# Side-chain swaps in a minibinder against a Gluconobacter DUF6876 protein

The site on this DUF6876 domain-containing protein from Gluconobacter posed a problem of mixed chemistry. Leucine, proline and tryptophan side chains lay among acidic and basic ones, so a binder had to cover nonpolar surface without leaving buried charges unpaired.

Target sequence: MSFTQSDLQQFTGTATWWRLPTGLLLTDGAKYVAENGGAWIIDLIESHQLNPKVKAEEMQFWTIRKHDDNTATATCTEGGKDGGEPVALTSQKILYTDLPVKEIRLYRVNDGEHVVLMLSTEY

Starting 91-residue minibinder: NDDDDEILEEALEAAVEIVEELEDEGFDFDDDFDDEEFEYFAILLFLYLRIKLRQGRLKSRRKRKFYDYVKENYVSYGDFFEDDDGNFYYV

Folding the sequences together gives this model.
């Protein structure tokens, strides 16, 4: 399986929501990533909701960055309060990935009624 | 029944072990995780373990039993599907 950044950029909104057992909703773009070898990304983001510092943020900015040695880093930041640079809430090292792109950005958005995980281009 | 109670007790013991591991990794759990959210909490722990399993890093027999328990009782690992009411799911 494989995809490109251009494939990801085609997702600019969603027609459908796909519900996880946790109640999280995936957009079409997030679903596409999960279907094409990135299901672990969804697992990783949701597992970090065990961390109160992450869970408390209603808008979470997730970056999955693949490195040249096929390791990766998943980082969650908040939206940059008090005019400063966004602060990393958590970071996790991934020991190996065959992710076909160097970076994926996702937003986990809780508006009080729904919690939705989307590609950054779908926001 | 008594067998279901024993399996649950073993799962709860495994959950404590996983929580302790997460605290060592820097997680700072709230004191008031209530019983109404136990299924949600268990599913989150399962997702944490599923990452370890995919990496070949889940070695504990107790944690594997917890993983299997949650998978069998709260999560059906599978593909995207549409239910009889037209709702779309990923499990």
């Amino acid at each position: 399986m494989s995809f490109t950044q251009s494939d990801l950029q085609q997702f600019t909104g969603t027609a459908t929501w796909w519900r996880l057992p946790t109640g999280l909703l995936l957009t079409d773009g997030a679903k596409y990533v999960a279907e094409n070898g990135g299901a672990w990304i969804i697992d990783l983001i949701e597992s970090h909701q065990l961390n109160p510092k992450v869970k408390a943020e209603e808008m979470q900015f997730w970056t999955i960055r693949k490195h040249d040695d096929n390791t990766a880093t998943a980082t969650c930041t908040e939206g940059g309060k008090d005019g400063g640079e966004p602060v990393a809430l958590t970071s996790q090292k991934i020991l190996y990935t065959d992710l076909p792109v160097k970076e994926i950005r996702l937003y986990r958005v809780n508006d009080g009624e729904h919690v939705v995980l989307m590609l950054s281009t779908e926001y | 029944n008594d067998d279901d109670d024993e399996i649950l007790e073993e799962a709860l013991e495994a959950a404590v072990e996983i929580v302790e591991e997460l605290e060592d990794e820097g997680f700072d759990f709230d004191d008031d995780f209530d019983d109404e959210e136990f299924e949600y909490f268990a599913i989150l722990l399962f997702l944490y373990l599923r990452i370890k399993l995919r990496q070949g890093r889940l070695k504990s027999r107790r944690k594997r039993k917890f993983y299997d328990y949650v998978k069998e009782n709260y999560v059906s690992y599978g593909d995207f599907f549409e239910d009889d009411d037209g709702n779309f799911y990923y499990v």

All structures and binding effects described here were computed, and none was measured in a laboratory. Each step applied swaps to the incumbent, the best design up to that point. Residues belong to the binder unless marked as the target's.

## Step 1: L45→Q + L47→R + R57→W + F81→Y

L45→Q + L47→R + R57→W + F81→Y was predicted to impair binding severely and was discarded. In helix 2, L45 had rested on target L50, and L47 on target D43 and E46. Loop residue R57 had met target L95, while F81 grazed target W18. The variant could not be placed reliably. Making two interface leucines polar was a plausible cause, though not an isolated one.

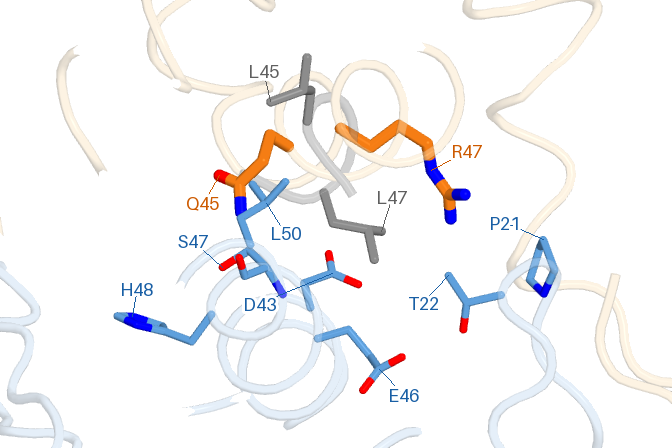
L47→R and L45→Q overlaid on the earlier pose near target D43, E46 and L50, with old side chains gray, new ones orange and target residues blue. Dashes in these pictures mark polar contacts in a single prediction; some don't hold up in repeat predictions, and the text doesn't count them.

## Step 2: Y40→R + L44→H

Y40→R + L44→H gave a far poorer predicted binder and was dropped. From helix 2, Y40 had touched target T22 and hydrogen-bonded to target K55, while L44 lay against target E46, Q49 and L50. No dependable binding mode emerged. Arginine may have repelled the lysine, and histidine may have matched leucine's nonpolar footprint badly.

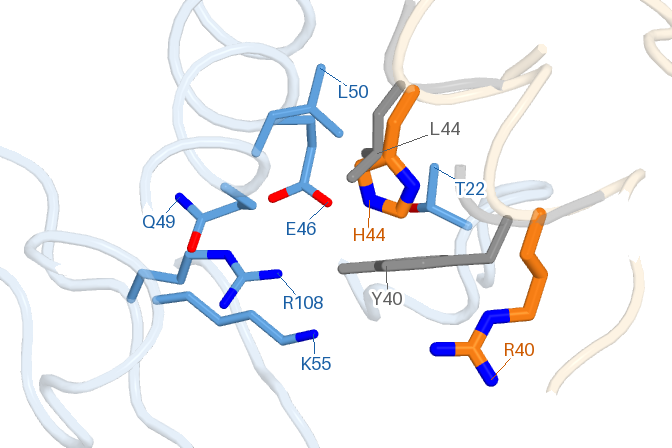
Y40→R and L44→H near target T22, E46, Q49, L50 and K55.

## Step 3: Y48→H + Y90→V

Y48→H + Y90→V left predicted binding about the same, so the starting design stayed. Position 48 skimmed target S47 either way. Near the C terminus, valine lost Y90's backbone hydrogen bond to target R19 and its packing against target L20, L26 and A34. F80 also shed contacts, suggesting that this flank contributed little.

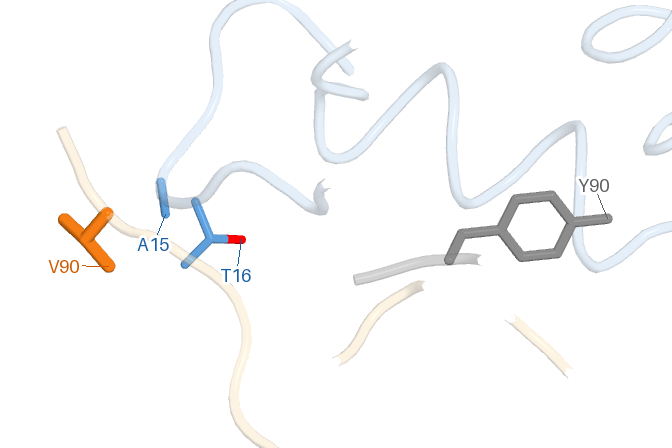
Y90→V near target A15 and T16, with the old binder overlaid on the new pose.

## Step 4: L22→M + Y74→I

L22→M + Y74→I was predicted to improve binding and became the incumbent. In helix 1, methionine settled against target L50, which leucine had scarcely reached, perhaps because its chain is longer and more flexible. Position 74 in helix 3 lost a marginal contact with target P21. Elsewhere, D28 gained a salt bridge to target K53, while F27 and L45 stopped packing against target L50. Neither swap could be credited alone.

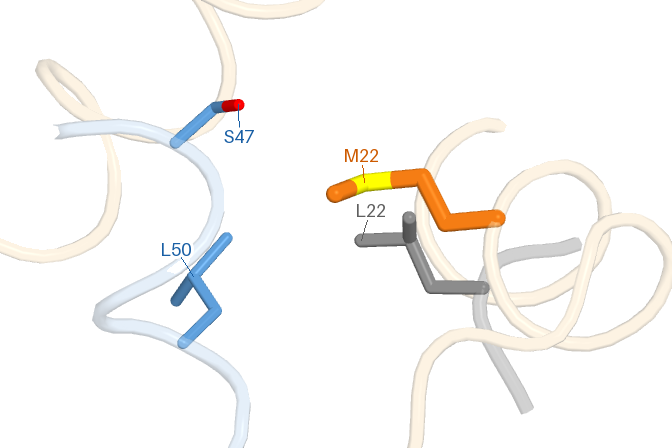
L22→M beside target S47 and L50.

## Step 5: D28→E

D28→E made a better predicted binder and was kept. This loop residue retained its salt bridge to target K53 and now also lay against that lysine. The extra methylene probably let the side chain add packing while preserving the charge pair.

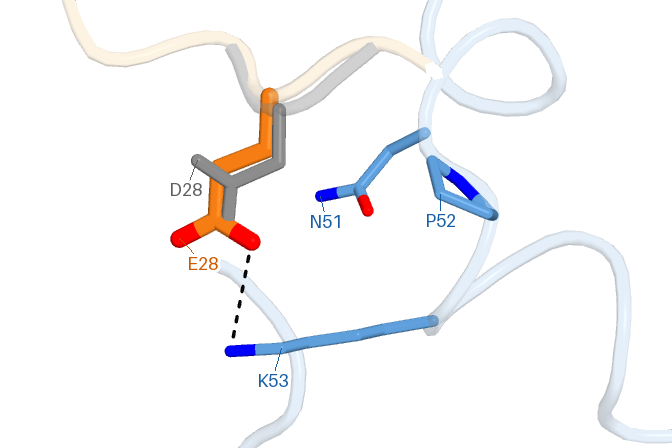
D28→E beside target N51, P52 and K53.

## Step 6: L45→I + Q55→V

L45→I + Q55→V was predicted to impair binding and was rejected. Position 45 remained at the fringe of target L50, and position 55 lost its light touch on target I94. R54 gained packing on target W40, but M22 came off target L50 and R57 off target L95. Both new residues are β-branched, which may have strained helix 2.

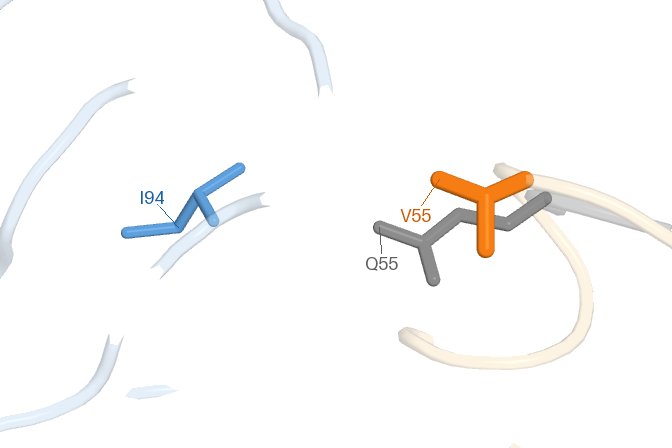
Q55→V near target I94.

## Step 7: F29→E + R57→Y

F29→E + R57→Y yielded a poorer predicted binder and was set aside. The two loop positions still met target L50 and L95, respectively. D30 gained a backbone hydrogen bond to target L50, but E28 lost its packing against target K53. A carboxylate against leucine could have been costly to desolvate, although the loss of arginine may also have mattered.

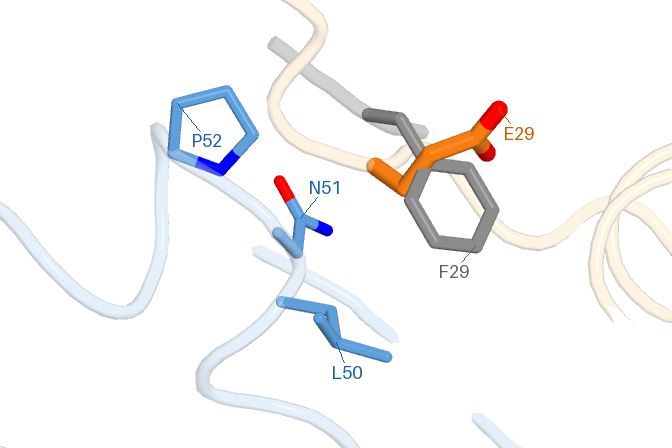
F29→E beside target L50, N51 and P52.

## Step 8: F29→V + I51→V

F29→V + I51→V improved predicted binding and was carried forward. V29 only brushed target L50, where phenylalanine had packed, and V51 in helix 2 kept isoleucine's contacts with target D43 and L44. D30 gained a backbone hydrogen bond to target L50, and R54 settled onto target A39 and W40. Together, the smaller side chains may have let their neighbours approach more closely.

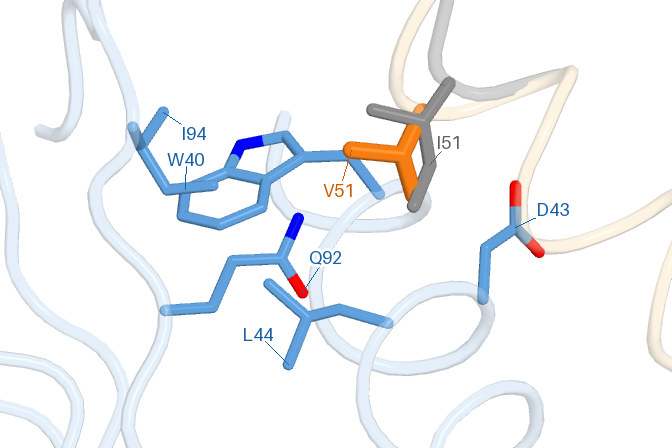
I51→V among target W40, D43, L44, Q92 and I94.

## Step 9: S60→N

S60→N made no appreciable difference to predicted binding and was not kept. Neither polar side chain engaged the target steadily from this loop.

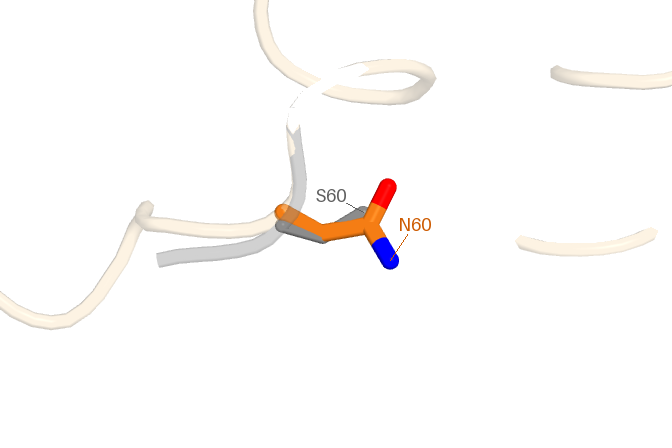
S60→N, with no target residue near enough to draw.

## Step 10: F27→L + R50→Q + F80→S + V91→M

F27→L + R50→Q + F80→S + V91→M produced a better predicted binder, the new incumbent. Loop residue 27 kept contact with target Q92 but left target H48, and neighbouring E28 gained packing on target N51. In helix 2, Q50 replaced a salt bridge to target D43 with a hydrogen bond and packing. Position 80 released target W18, K31 and E35, and position 91 released target P21. Those contacts appeared dispensable, but the gain could not be assigned to one swap.

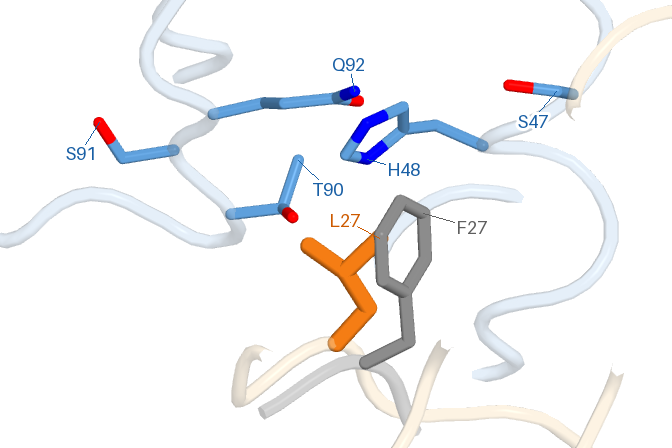
F27→L near target S47, H48 and Q92.

## Step 11: E28→D + Q50→R + Q55→N + N87→D

With E28→D + Q50→R + Q55→N + N87→D, predicted binding held level and the incumbent stood. D28 lost the salt bridge to target K53, while R50 restored one to target D43. N55 preserved glutamine's hydrogen bonding to the backbone of target L95 and Y96. In strand 2, D87 gained a backbone hydrogen bond to target W17, while Y90 lost its own to target R19. Gains and losses may have cancelled.

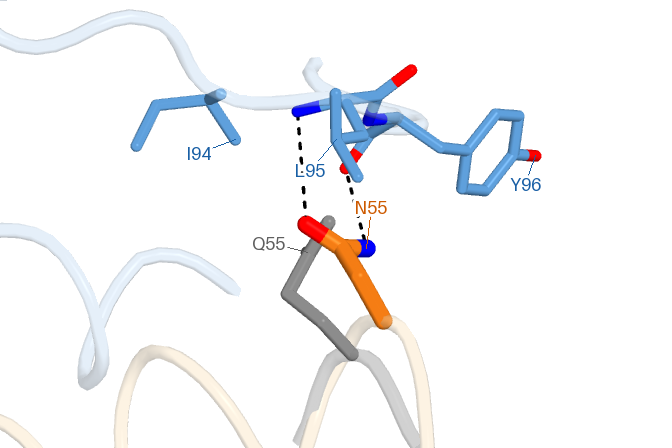
Q55→N beside target I94, L95 and Y96.

## Step 12: D30→E

D30→E was neutral for predicted binding and was not adopted. Both loop residues lay against target P52 and formed a backbone hydrogen bond with target L50. A main-chain bond would be expected to depend little on side-chain length.

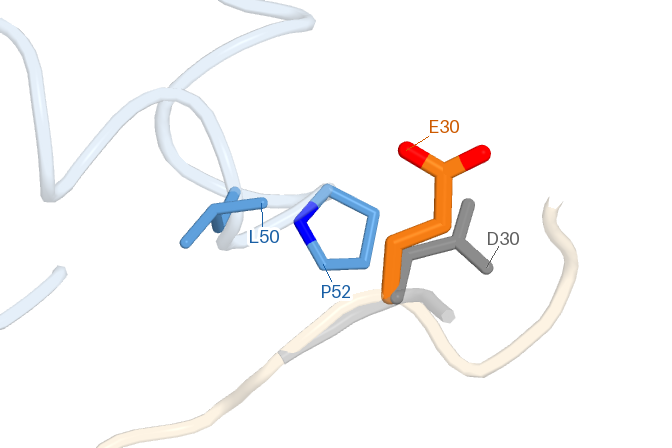
D30→E beside target L50 and P52.

## Step 13: Y48→S + R57→I + F88→N + Y89→L

Y48→S + R57→I + F88→N + Y89→L was predicted to impair binding and was discarded. S48 lost a glancing contact with target Q92, while I57 still met target L95. Previously marginal positions packed more closely, N88 on target T16 and W18 and L89 on target R19. Y90 lost its backbone bond to target R19, but that loss had been tolerated before, so the contacts did not clearly explain the decline.

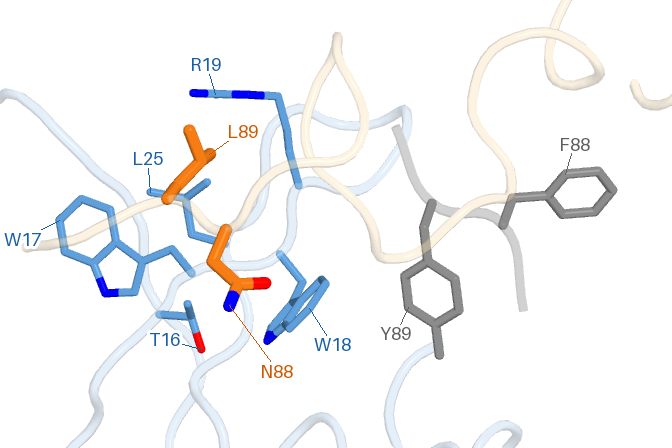
F88→N and Y89→L near target T16, W18 and R19, with the old binder overlaid on the new pose.

## Step 14: L47→S + S80→W

L47→S + S80→W gave a poorer predicted binder and was dropped. In helix 2, leucine had covered target D43 and E46, whereas serine touched target D43 and S47. W80 reached from a previously disengaged loop position to target W18, L20, L26 and K31. Serine's smaller surface and lower helix propensity may have outweighed this added packing.

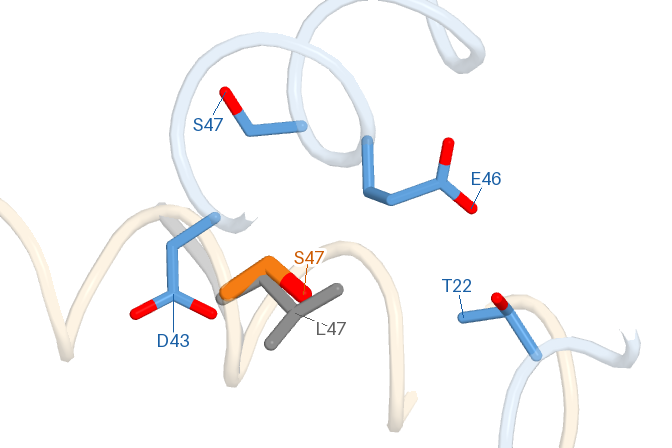
L47→S near target T22, D43, E46 and S47.

## Step 15: S80→W + D85→N

S80→W + D85→N left predicted binding essentially unchanged, and the incumbent remained. Neither position had held a steady contact. Now W80 lay on target R19, L20 and P21, and N85 hydrogen-bonded to the backbone of target E35, without evident benefit. This pointed to L47→S as the likelier liability in step 14, although the tryptophan sat differently here.

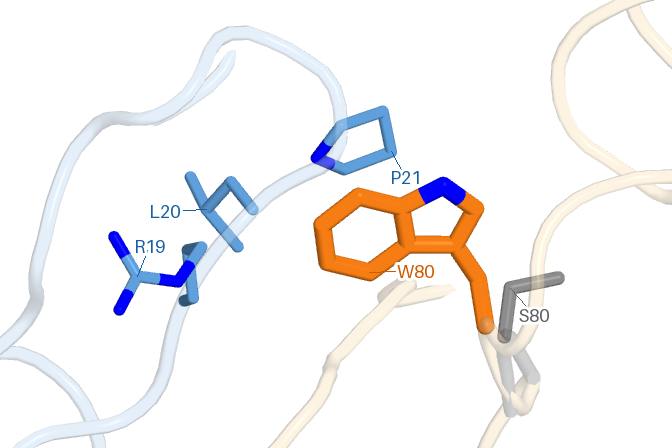
S80→W beside target R19, L20 and P21.

## Step 16: R54→W + Q55→I + V75→I + N87→V

R54→W + Q55→I + V75→I + N87→V was predicted to impair binding greatly and was rejected. W54 stayed on target W40 but lost arginine's salt bridge to target D43. I55 could not reproduce glutamine's hydrogen bonding to the backbone of target L95 and Y96. I75 still met target P21, and V87 gained contact with target W17 and R19. Losing the polar anchors of helix 2 seemed the likeliest cause.

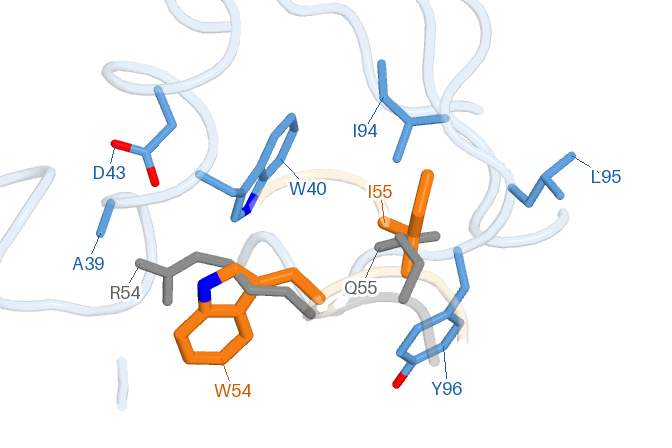
R54→W and Q55→I near target W40, D43, L95 and Y96.

## Step 17: S60→N

S60→N, applied to the newer incumbent, again left predicted binding about the same and was not retained. The loop position had no lasting target contact before or after.

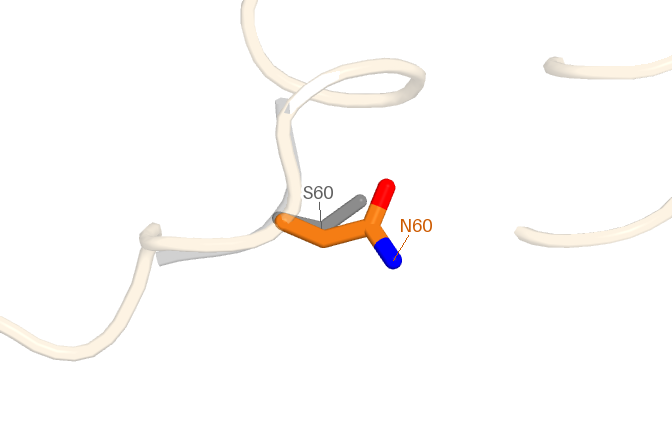
S60→N, with no target residue within drawing range.

## The resulting design

The best design arose at step 10 and was a far better predicted binder than the start, with a confidently modelled interface. It carried L22→M + F27→L + D28→E + F29→V + R50→Q + I51→V + Y74→I + F80→S + V91→M.

Final sequence: NDDDDEILEEALEAAVEIVEEMEDEGLEVDDDFDDEEFEYFAILLFLYLQVKLRQGRLKSRRKRKFYDYVKENIVSYGDSFEDDDGNFYYM

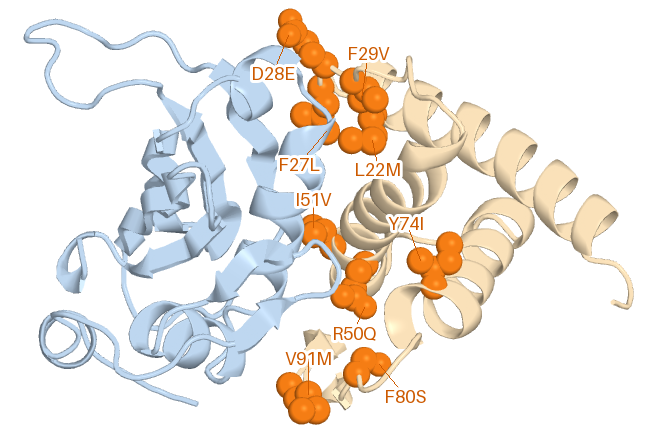
The final complex, with the target pale blue, the binder pale orange and side chains that differ from the start as orange spheres.

## What the predictions favored

Helix 2 carried much of the modelled interface. The predictions favored nonpolar F41, L44, L47 and V51 along the target helix spanning D43 to L50, with M22 and V29 also covering target L50. Polar partners surrounded this core: Y40 for target K55, Q50 and R54 for target D43, and an amide at 55 for the backbone of target L95 and Y96. Glutamate at 28, paired with target K53, was the only improvement isolated to one swap. Position 30 bonded through its backbone and accepted either acid.

The predictions disfavored variants with polar replacements for the helix 2 leucines, an acid at 29, hydrophobic residues at 54 and 55, or loss of R57 beside target L95, although all these came in combination with other swaps. Extra contacts from positions 80 to 91 brought no evident predicted gain.